Engineer: A binder for this site has to cover exposed methionines, leucines and a phenylalanine while accommodating the charged side chains beside them. The target is a helix-turn-helix transcriptional regulator from Bacillaceae.

Its sequence is: MVHYEPSSFHLIREIKRMMTEKEYYFLLRRKKKITHIEIAKHIGCSQSLISRYERGNSDMSKIKIEKYRSYIDQK

The starting nanobody, numbered sequentially along the chain, is: DVQLQESGGGLVQAGGSLRLSCAASGSILSLDVVGWWRQAPGKEREFVARIFRGRAVRLADSVKGRFTISIDSAENTLALQMNRLKPEDTAVYYCFALRDELYWGQGTQVTVSS

This is the structural model for those sequences.
């Protein structure tokens, strides 16, 4: 029998513990339904760069990563 | 909804091995995260292992070197191979999946006797 009804805050913390920051933001971006086009427009880069960054096939500058994460957090 | 069903639990002596399986109602490879949690009596749920987007494996420090997590795409199952089991591994093991929400199964009991 289930003893716990996990709250959304507890569940979010557990998800963060099992993921890297990059993995977390990928999932959060998709949950908030933020498209590659939308976020690429905000950052001033191509949507293919966002896609490759998220797949681990390319890196982005620290400034672009900060803008990417900040945009997702604030939406 | 994602439906998950665990199997393979049981009673085993310390030093032994068990293989857990988790069947999913849809394609496992379409899920963002699949993995295993466990809960021992009187303790909080504990992360064991997960696969992110069918590729990136992460295991808890307490099970590294002893447990292996894998996907069998042909059978559409997630597996947890547990070797060199210890009494402290005794717990109910839950398969979980993350897609739009976090889903988990009913759990399977693993009991490791000394």
């Amino acid at each position: 029998m289930v003893h716990y009804e996990p709250s959304s805050f507890h569940l979010i913390r557990e998800i963060k513990r099992m993921m890297t920051e990059k993995e977390y933001y990928f999932l959060l971006r998709r949950k908030k339904k933020i498209t590659h086009i939308e976020i690429a427009k905000h950052i001033g880069c191509s949507q293919s760069l966002i896609s490759r960054y998220e797949r681990g096939n390319s890196d982005m500058s620290k400034i672009k990563i900060e803008k990417y994460r900040s945009y997702i957090d604030q939406k | 909804d994602v439906q998950l069903q665990e199997s393979g639990g049981g009673l085993v002596q310390a030093g032994g091995s068990l293989r857990l399986s988790c069947a999913a109602s849809g394609s496992i490879l379409s899920l963002d995260v699949v993995g295993w949690w466990r809960q021992a009596p009187g303790k909080e749920r504990e992360f064991v292992a997960r696969i992110f987007r069918g590729r990136a494996v992460r295991l808890a420090d307490s099970v590294k070197g002893r447990f292996t997590i894998s996907i069998d795409s042909a059978e559409n199952t997630l597996a947890l191979q547990m070797n060199r089991l210890k009494p402290e591994d005794t717990a109910v093991y839950y398969c979980f999946a993350l897609r739009d929400e976090l889903y988990w199964g009913q759990g399977t009991q693993v009991t490791v006797s000394s």

How do they meet?

Analyst: All structures and binding outcomes here are computed rather than measured. The binder's F47, R50, R58 and F96 gather around target M18, and its F52 lies against target E23, F26 and L27. Salt bridges join binder R50 to target E23 and binder D32 to target R30. Each step builds on the best design so far, called the reference, and is compared with it.

Engineer: Which direction does binding move with R58N/L102N?

Analyst: Predicted binding stays about level, so the reference stands. In CDR2, R58 rests on target M18 and hydrogen-bonds to the M19 backbone, whereas asparagine only grazes M18. In CDR3, position 102 trades packing on target L11 for a faint touch on I15. The contacts don't explain why these losses cost so little.

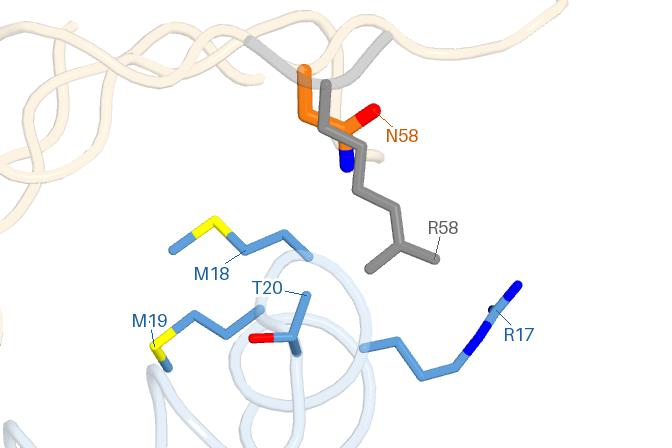
R58N is shown near target R17, M18, M19 and T20, with the old side chain gray, the new one orange and target residues blue. Throughout, dashed lines are the polar contacts of just the one model drawn; the discussion ignores those that don't recur across predictions.

Engineer: Does R99Y compromise binding relative to the reference?

Analyst: No, it is predicted to roughly match the reference, and it is not kept. Neither arginine nor tyrosine at this CDR3 position makes a lasting contact with the target, which probably explains why exchanging a charge for an aromatic ring matters little.

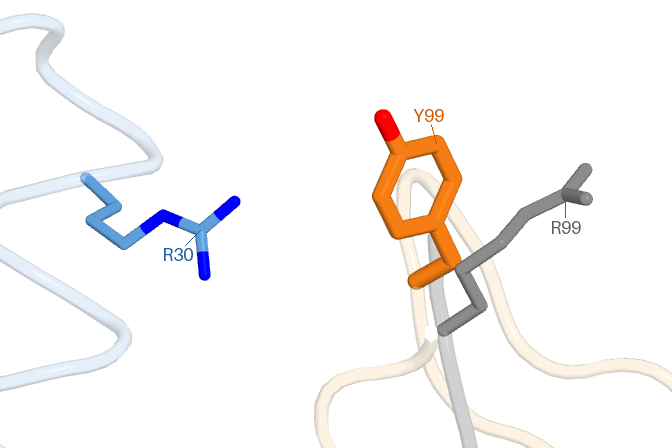
R99Y is shown with target R30.

Engineer: Does the R50P/L98W variant lose affinity?

Analyst: No, predicted affinity is about the same, and the reference stays. Proline in CDR2 still touches target M18 but gives up arginine's hydrogen bond to that backbone and its salt bridge with E23. In CDR3, L98 only brushes target M19 and L27, while tryptophan lies against I12, I15 and L27. The binder also shifts. New nonpolar contact may offset the lost polar bonds, but the two effects cannot be separated.

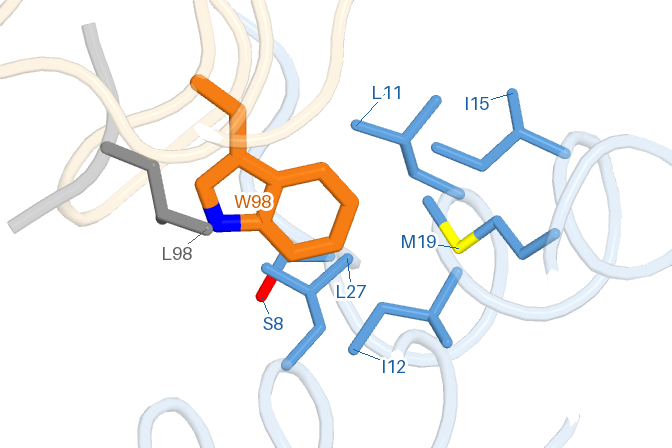
L98W is shown among target S8, L11, I12, I15, M19 and L27.

Engineer: Is the F52A/L98I version a better binder than the reference?

Analyst: No, it is predicted to be far poorer and is dropped. The variant has no reliable placement on the target, so its contacts are unknown. Alanine removes the CDR2 ring that covers target E23, F26 and L27, a plausible cause, though this step cannot separate that from the change at the lightly engaged position 98.

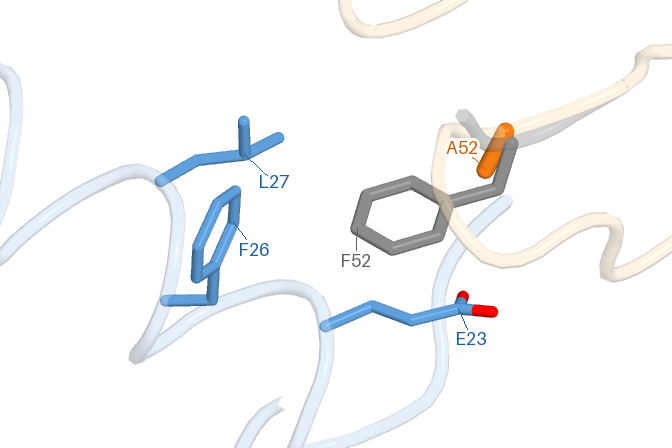
F52A is shown by target E23, F26 and L27, with the variant laid onto the reference pose.

Engineer: Is binding preserved with L98I/L102Y?

Analyst: Preserved and improved, by prediction, so this becomes the reference. In CDR3, isoleucine settles against target L27, which leucine only skims, and tyrosine reaches target I15 as well as L11. Binder D32 and V33 also gain packing in the patch formed by target F26, L27 and R30. Fuller coverage of nonpolar helix surface is the likely benefit, with the credit going to the pair.

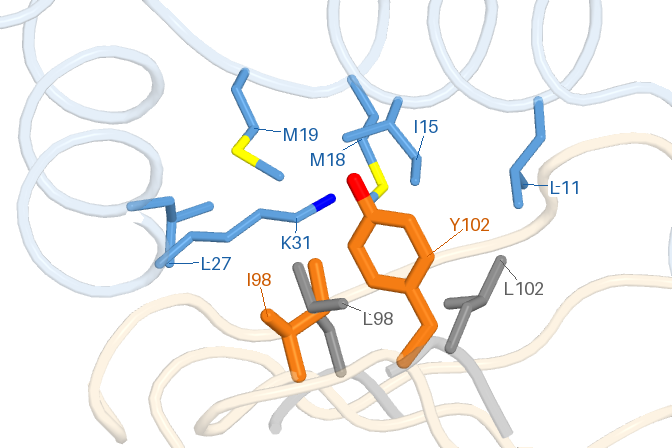
L98I and L102Y are shown with target L11, I15, M18, M19, L27 and K31.

Engineer: Is V33L a neutral change for binding?

Analyst: No, it is predicted to be beneficial and joins the reference. This CDR1 valine touches target L27, while leucine reaches M18 and M19 instead. Binder R45 also gains contact with target L11. The extra carbon seems to bring a nonpolar side chain within reach of the flexible methionines.

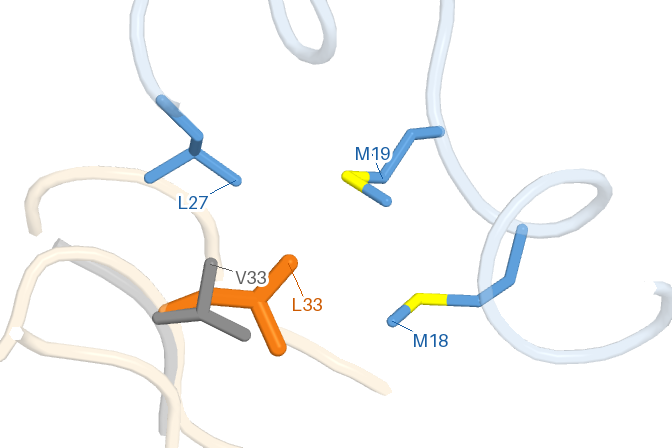
V33L is shown beside target M18, M19 and L27.

Engineer: Which way does binding move with R58M/E101R?

Analyst: Downward, in the prediction, so neither change stays. Methionine lies on target M18 as arginine does, and CDR3 position 101 has no stable contact before or after. Elsewhere, binder R45 loses its packing on target L11, and R50 its packing on M18. Both changes alter charge, but neither can be singled out.

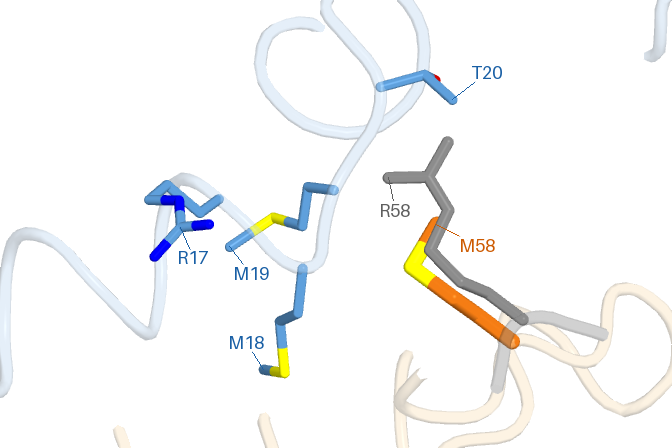
R58M is shown near target R17, M18, M19 and T20.

Engineer: Does R50L compromise binding?

Analyst: Yes, modelled binding weakens, and R50 stays. Leucine contacts target M18 and M19 but can neither pair with E23 nor hydrogen-bond to the M18 backbone. Binder L33 and W37 also lose M18, despite new contacts elsewhere. The polar bonds appear to be worth more than leucine's packing. The earlier proline variant may escape this cost through its accompanying tryptophan and altered pose.

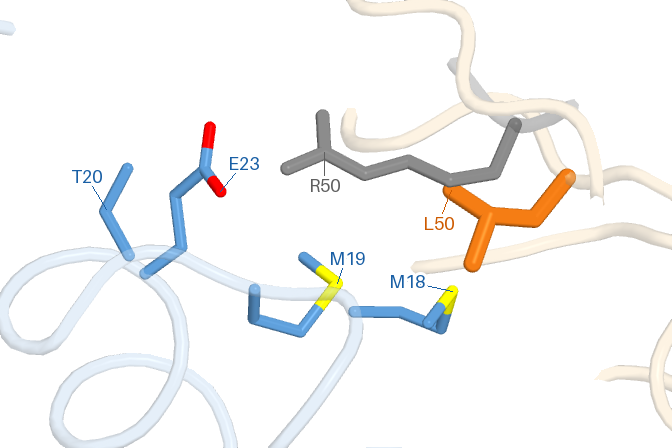
R50L is shown with target M18, M19, T20 and E23.

Engineer: Does the F96Y variant lose affinity?

Analyst: Yes, predicted affinity falls sharply, and the change is discarded. In CDR3, F96 sits against target I15 and M18. Tyrosine keeps only I15, and binder L33 and R50 stop packing against M18 too. The only addition is a hydroxyl, which suggests that this nonpolar cluster lacks either room or a hydrogen-bond partner for it.

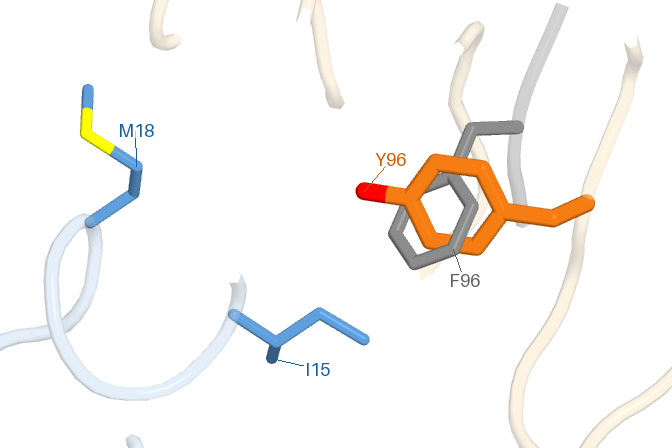
F96Y is shown beside target I15 and M18.

Engineer: Does R50Y/I98R make a better binder than the reference?

Analyst: No, a poorer one is predicted, and the reference holds. Tyrosine contacts target M19 and hydrogen-bonds to E23, but the salt bridge and the M18 contacts go. Arginine at 98 merely skims target L27 and K31, where isoleucine rests on L27, and the binder moves. Either the lost charge pair or a new positive charge near K31 could contribute.

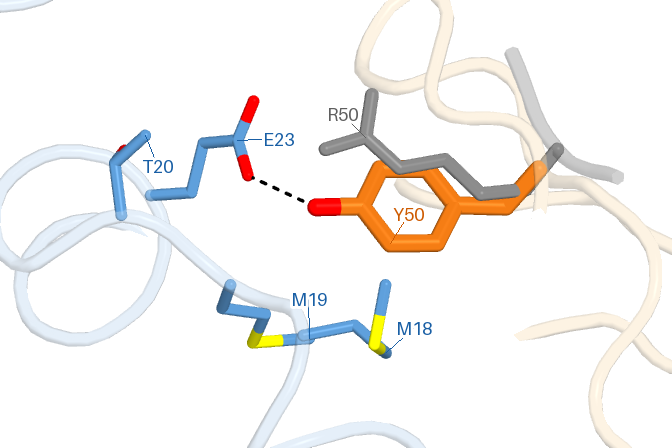
R50Y is shown with target M18, M19, T20 and E23.

Engineer: Is binding preserved in the R58F/Y102S variant?

Analyst: No, computed binding is greatly reduced, so both changes are left behind. Phenylalanine retains the contact of position 58 with target M18. Serine meets target S8 in place of tyrosine's I15, the pose alters, and binder L33 and W37 come away from M18. Losing the large ring may unsettle the interface, though R58F could share the blame.

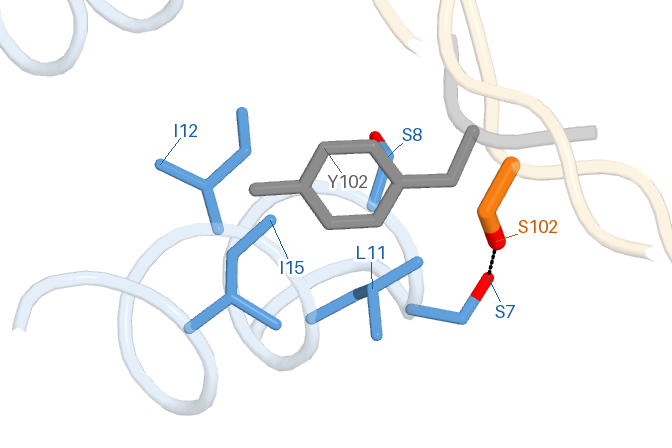
Y102S is shown among target S7, S8, L11, I12 and I15.

Engineer: Is D100G neutral as far as binding goes?

Analyst: No, it is expected to help, and the reference takes it up. This CDR3 position hardly touches target K31 either way, but neighbouring binder E101 now forms a salt bridge with that lysine. Binder R53 and R55 also gain hydrogen bonds to the backbones of target E54 and R55, respectively. Glycine's flexibility may let other residues reach their partners.

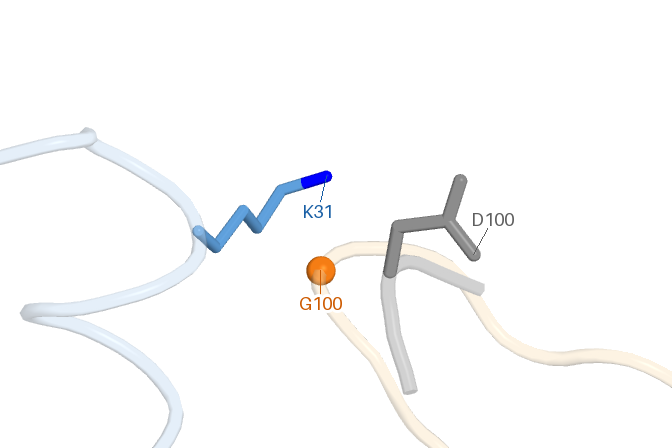
D100G is shown with target K31.

Engineer: Which direction does binding take with I98L?

Analyst: Steeply downward, by prediction, so I98 stays. Both isomers contact target L27, but with leucine, binder D32 loses target F26 and binder R53 loses its bond to the E54 backbone. This reversal isolates position 98 in the current design. Isoleucine's branch near the backbone may position the loop better, although the contacts hardly explain so large a drop.

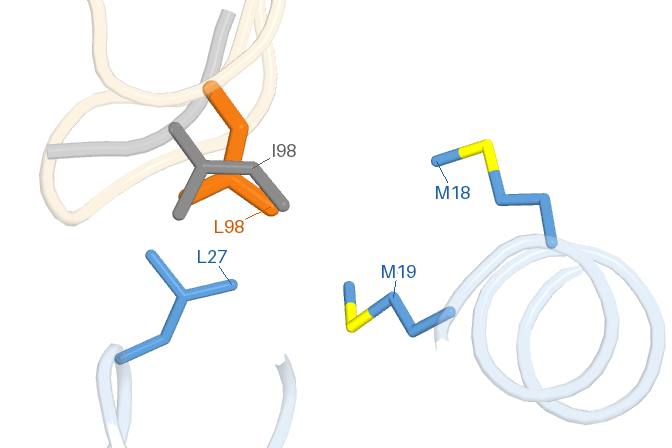
I98L is shown beside target M18, M19 and L27.

Engineer: Does L33F compromise binding relative to the reference?

Analyst: Yes, predicted binding suffers, and leucine remains. In the current reference L33 rests on target M18 alone, whereas phenylalanine spreads over M18, M19, E23 and L27. However, binder F52 loses target L27, D32 loses its packing on R30, and R53 loses its bond to E54. The ring probably gains its contacts by crowding out others.

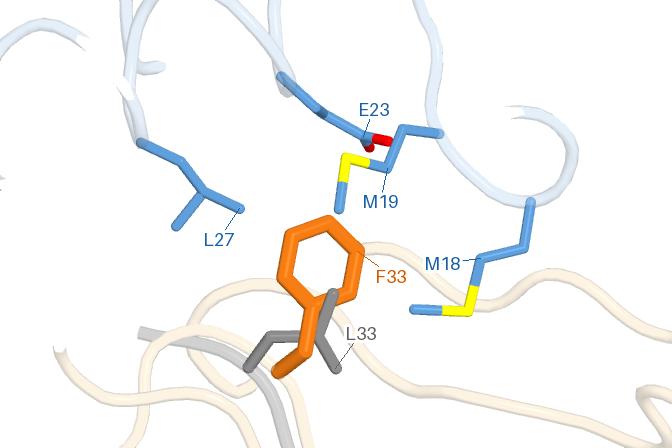
L33F is shown among target M18, M19, E23 and L27.

Engineer: Does the R50K variant lose affinity?

Analyst: No, predicted affinity is essentially preserved, and the reference keeps arginine. Lysine reproduces the packing on target M18, the hydrogen bond to its backbone and the salt bridge with E23. A long side chain with a positive tip appears sufficient here.

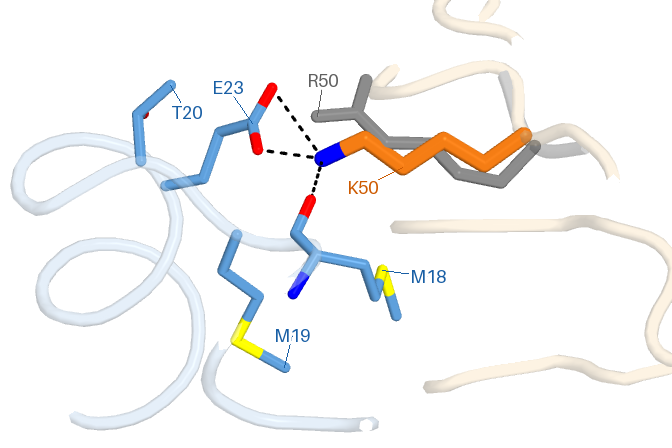
R50K is shown with target M18, M19, T20 and E23.

Engineer: Is the D32S/F52D version a better binder?

Analyst: No, it is predicted to be much poorer and is not kept. No dependable pose emerges. Serine removes the CDR1 charge that pairs with target R30, while aspartate replaces the ring lying on F26 and L27 and could repel E23. Both variants lacking F52 fail to settle, which suggests the ring matters, but each carries a second change.

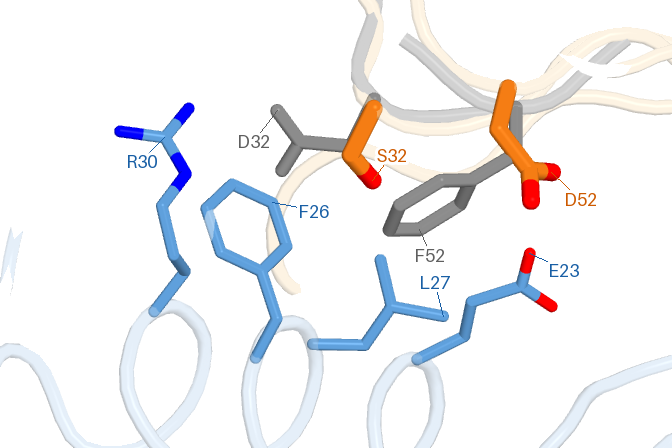
D32S and F52D are shown by target E23, F26, L27 and R30, with the variant laid onto the reference pose.

Engineer: Which design comes out best overall?

Analyst: The one carrying V33L/L98I/D100G/L102Y. It is predicted to bind far better than the start, with a confidently modelled interface.

Its sequence is: DVQLQESGGGLVQAGGSLRLSCAASGSILSLDLVGWWRQAPGKEREFVARIFRGRAVRLADSVKGRFTISIDSAENTLALQMNRLKPEDTAVYYCFAIRGEYYWGQGTQVTVSS

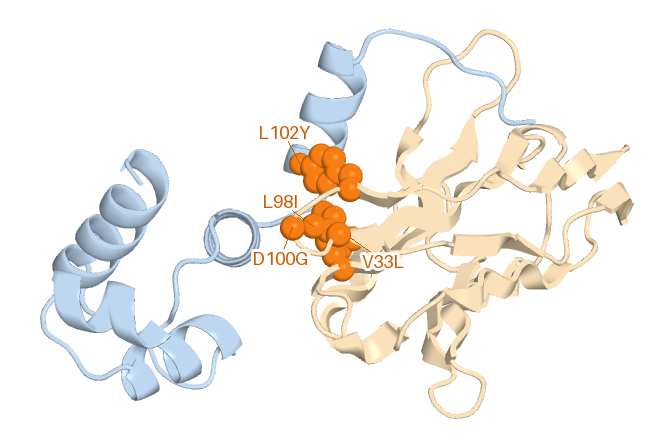
The final complex is shown with the target pale blue, the binder pale orange and the side chains that differ from the start as orange spheres.

Engineer: What does this target want from a binder?

Analyst: The predictions favor a closely fitted nonpolar cluster around target I15 and M18: leucine at binder position 33, phenylalanine at 96, and framework W37 and F47. Tyrosine at 102 extends it, though its own contribution is never isolated. Against target L27 they favor isoleucine at 98 and probably the ring of F52, which also covers F26.

Around that core they favor complementary charges: arginine or lysine at binder position 50 for target E23, D32 for target R30, and E101 for target K31, with glycine at 100 beside it. They argue against a hydroxyl on the ring at 96, phenylalanine at 33, leucine at 50 or 98 and, less certainly, small or acidic residues at 52. A side chain that touches more of the target can still lower predicted binding when its neighbours lose their hold.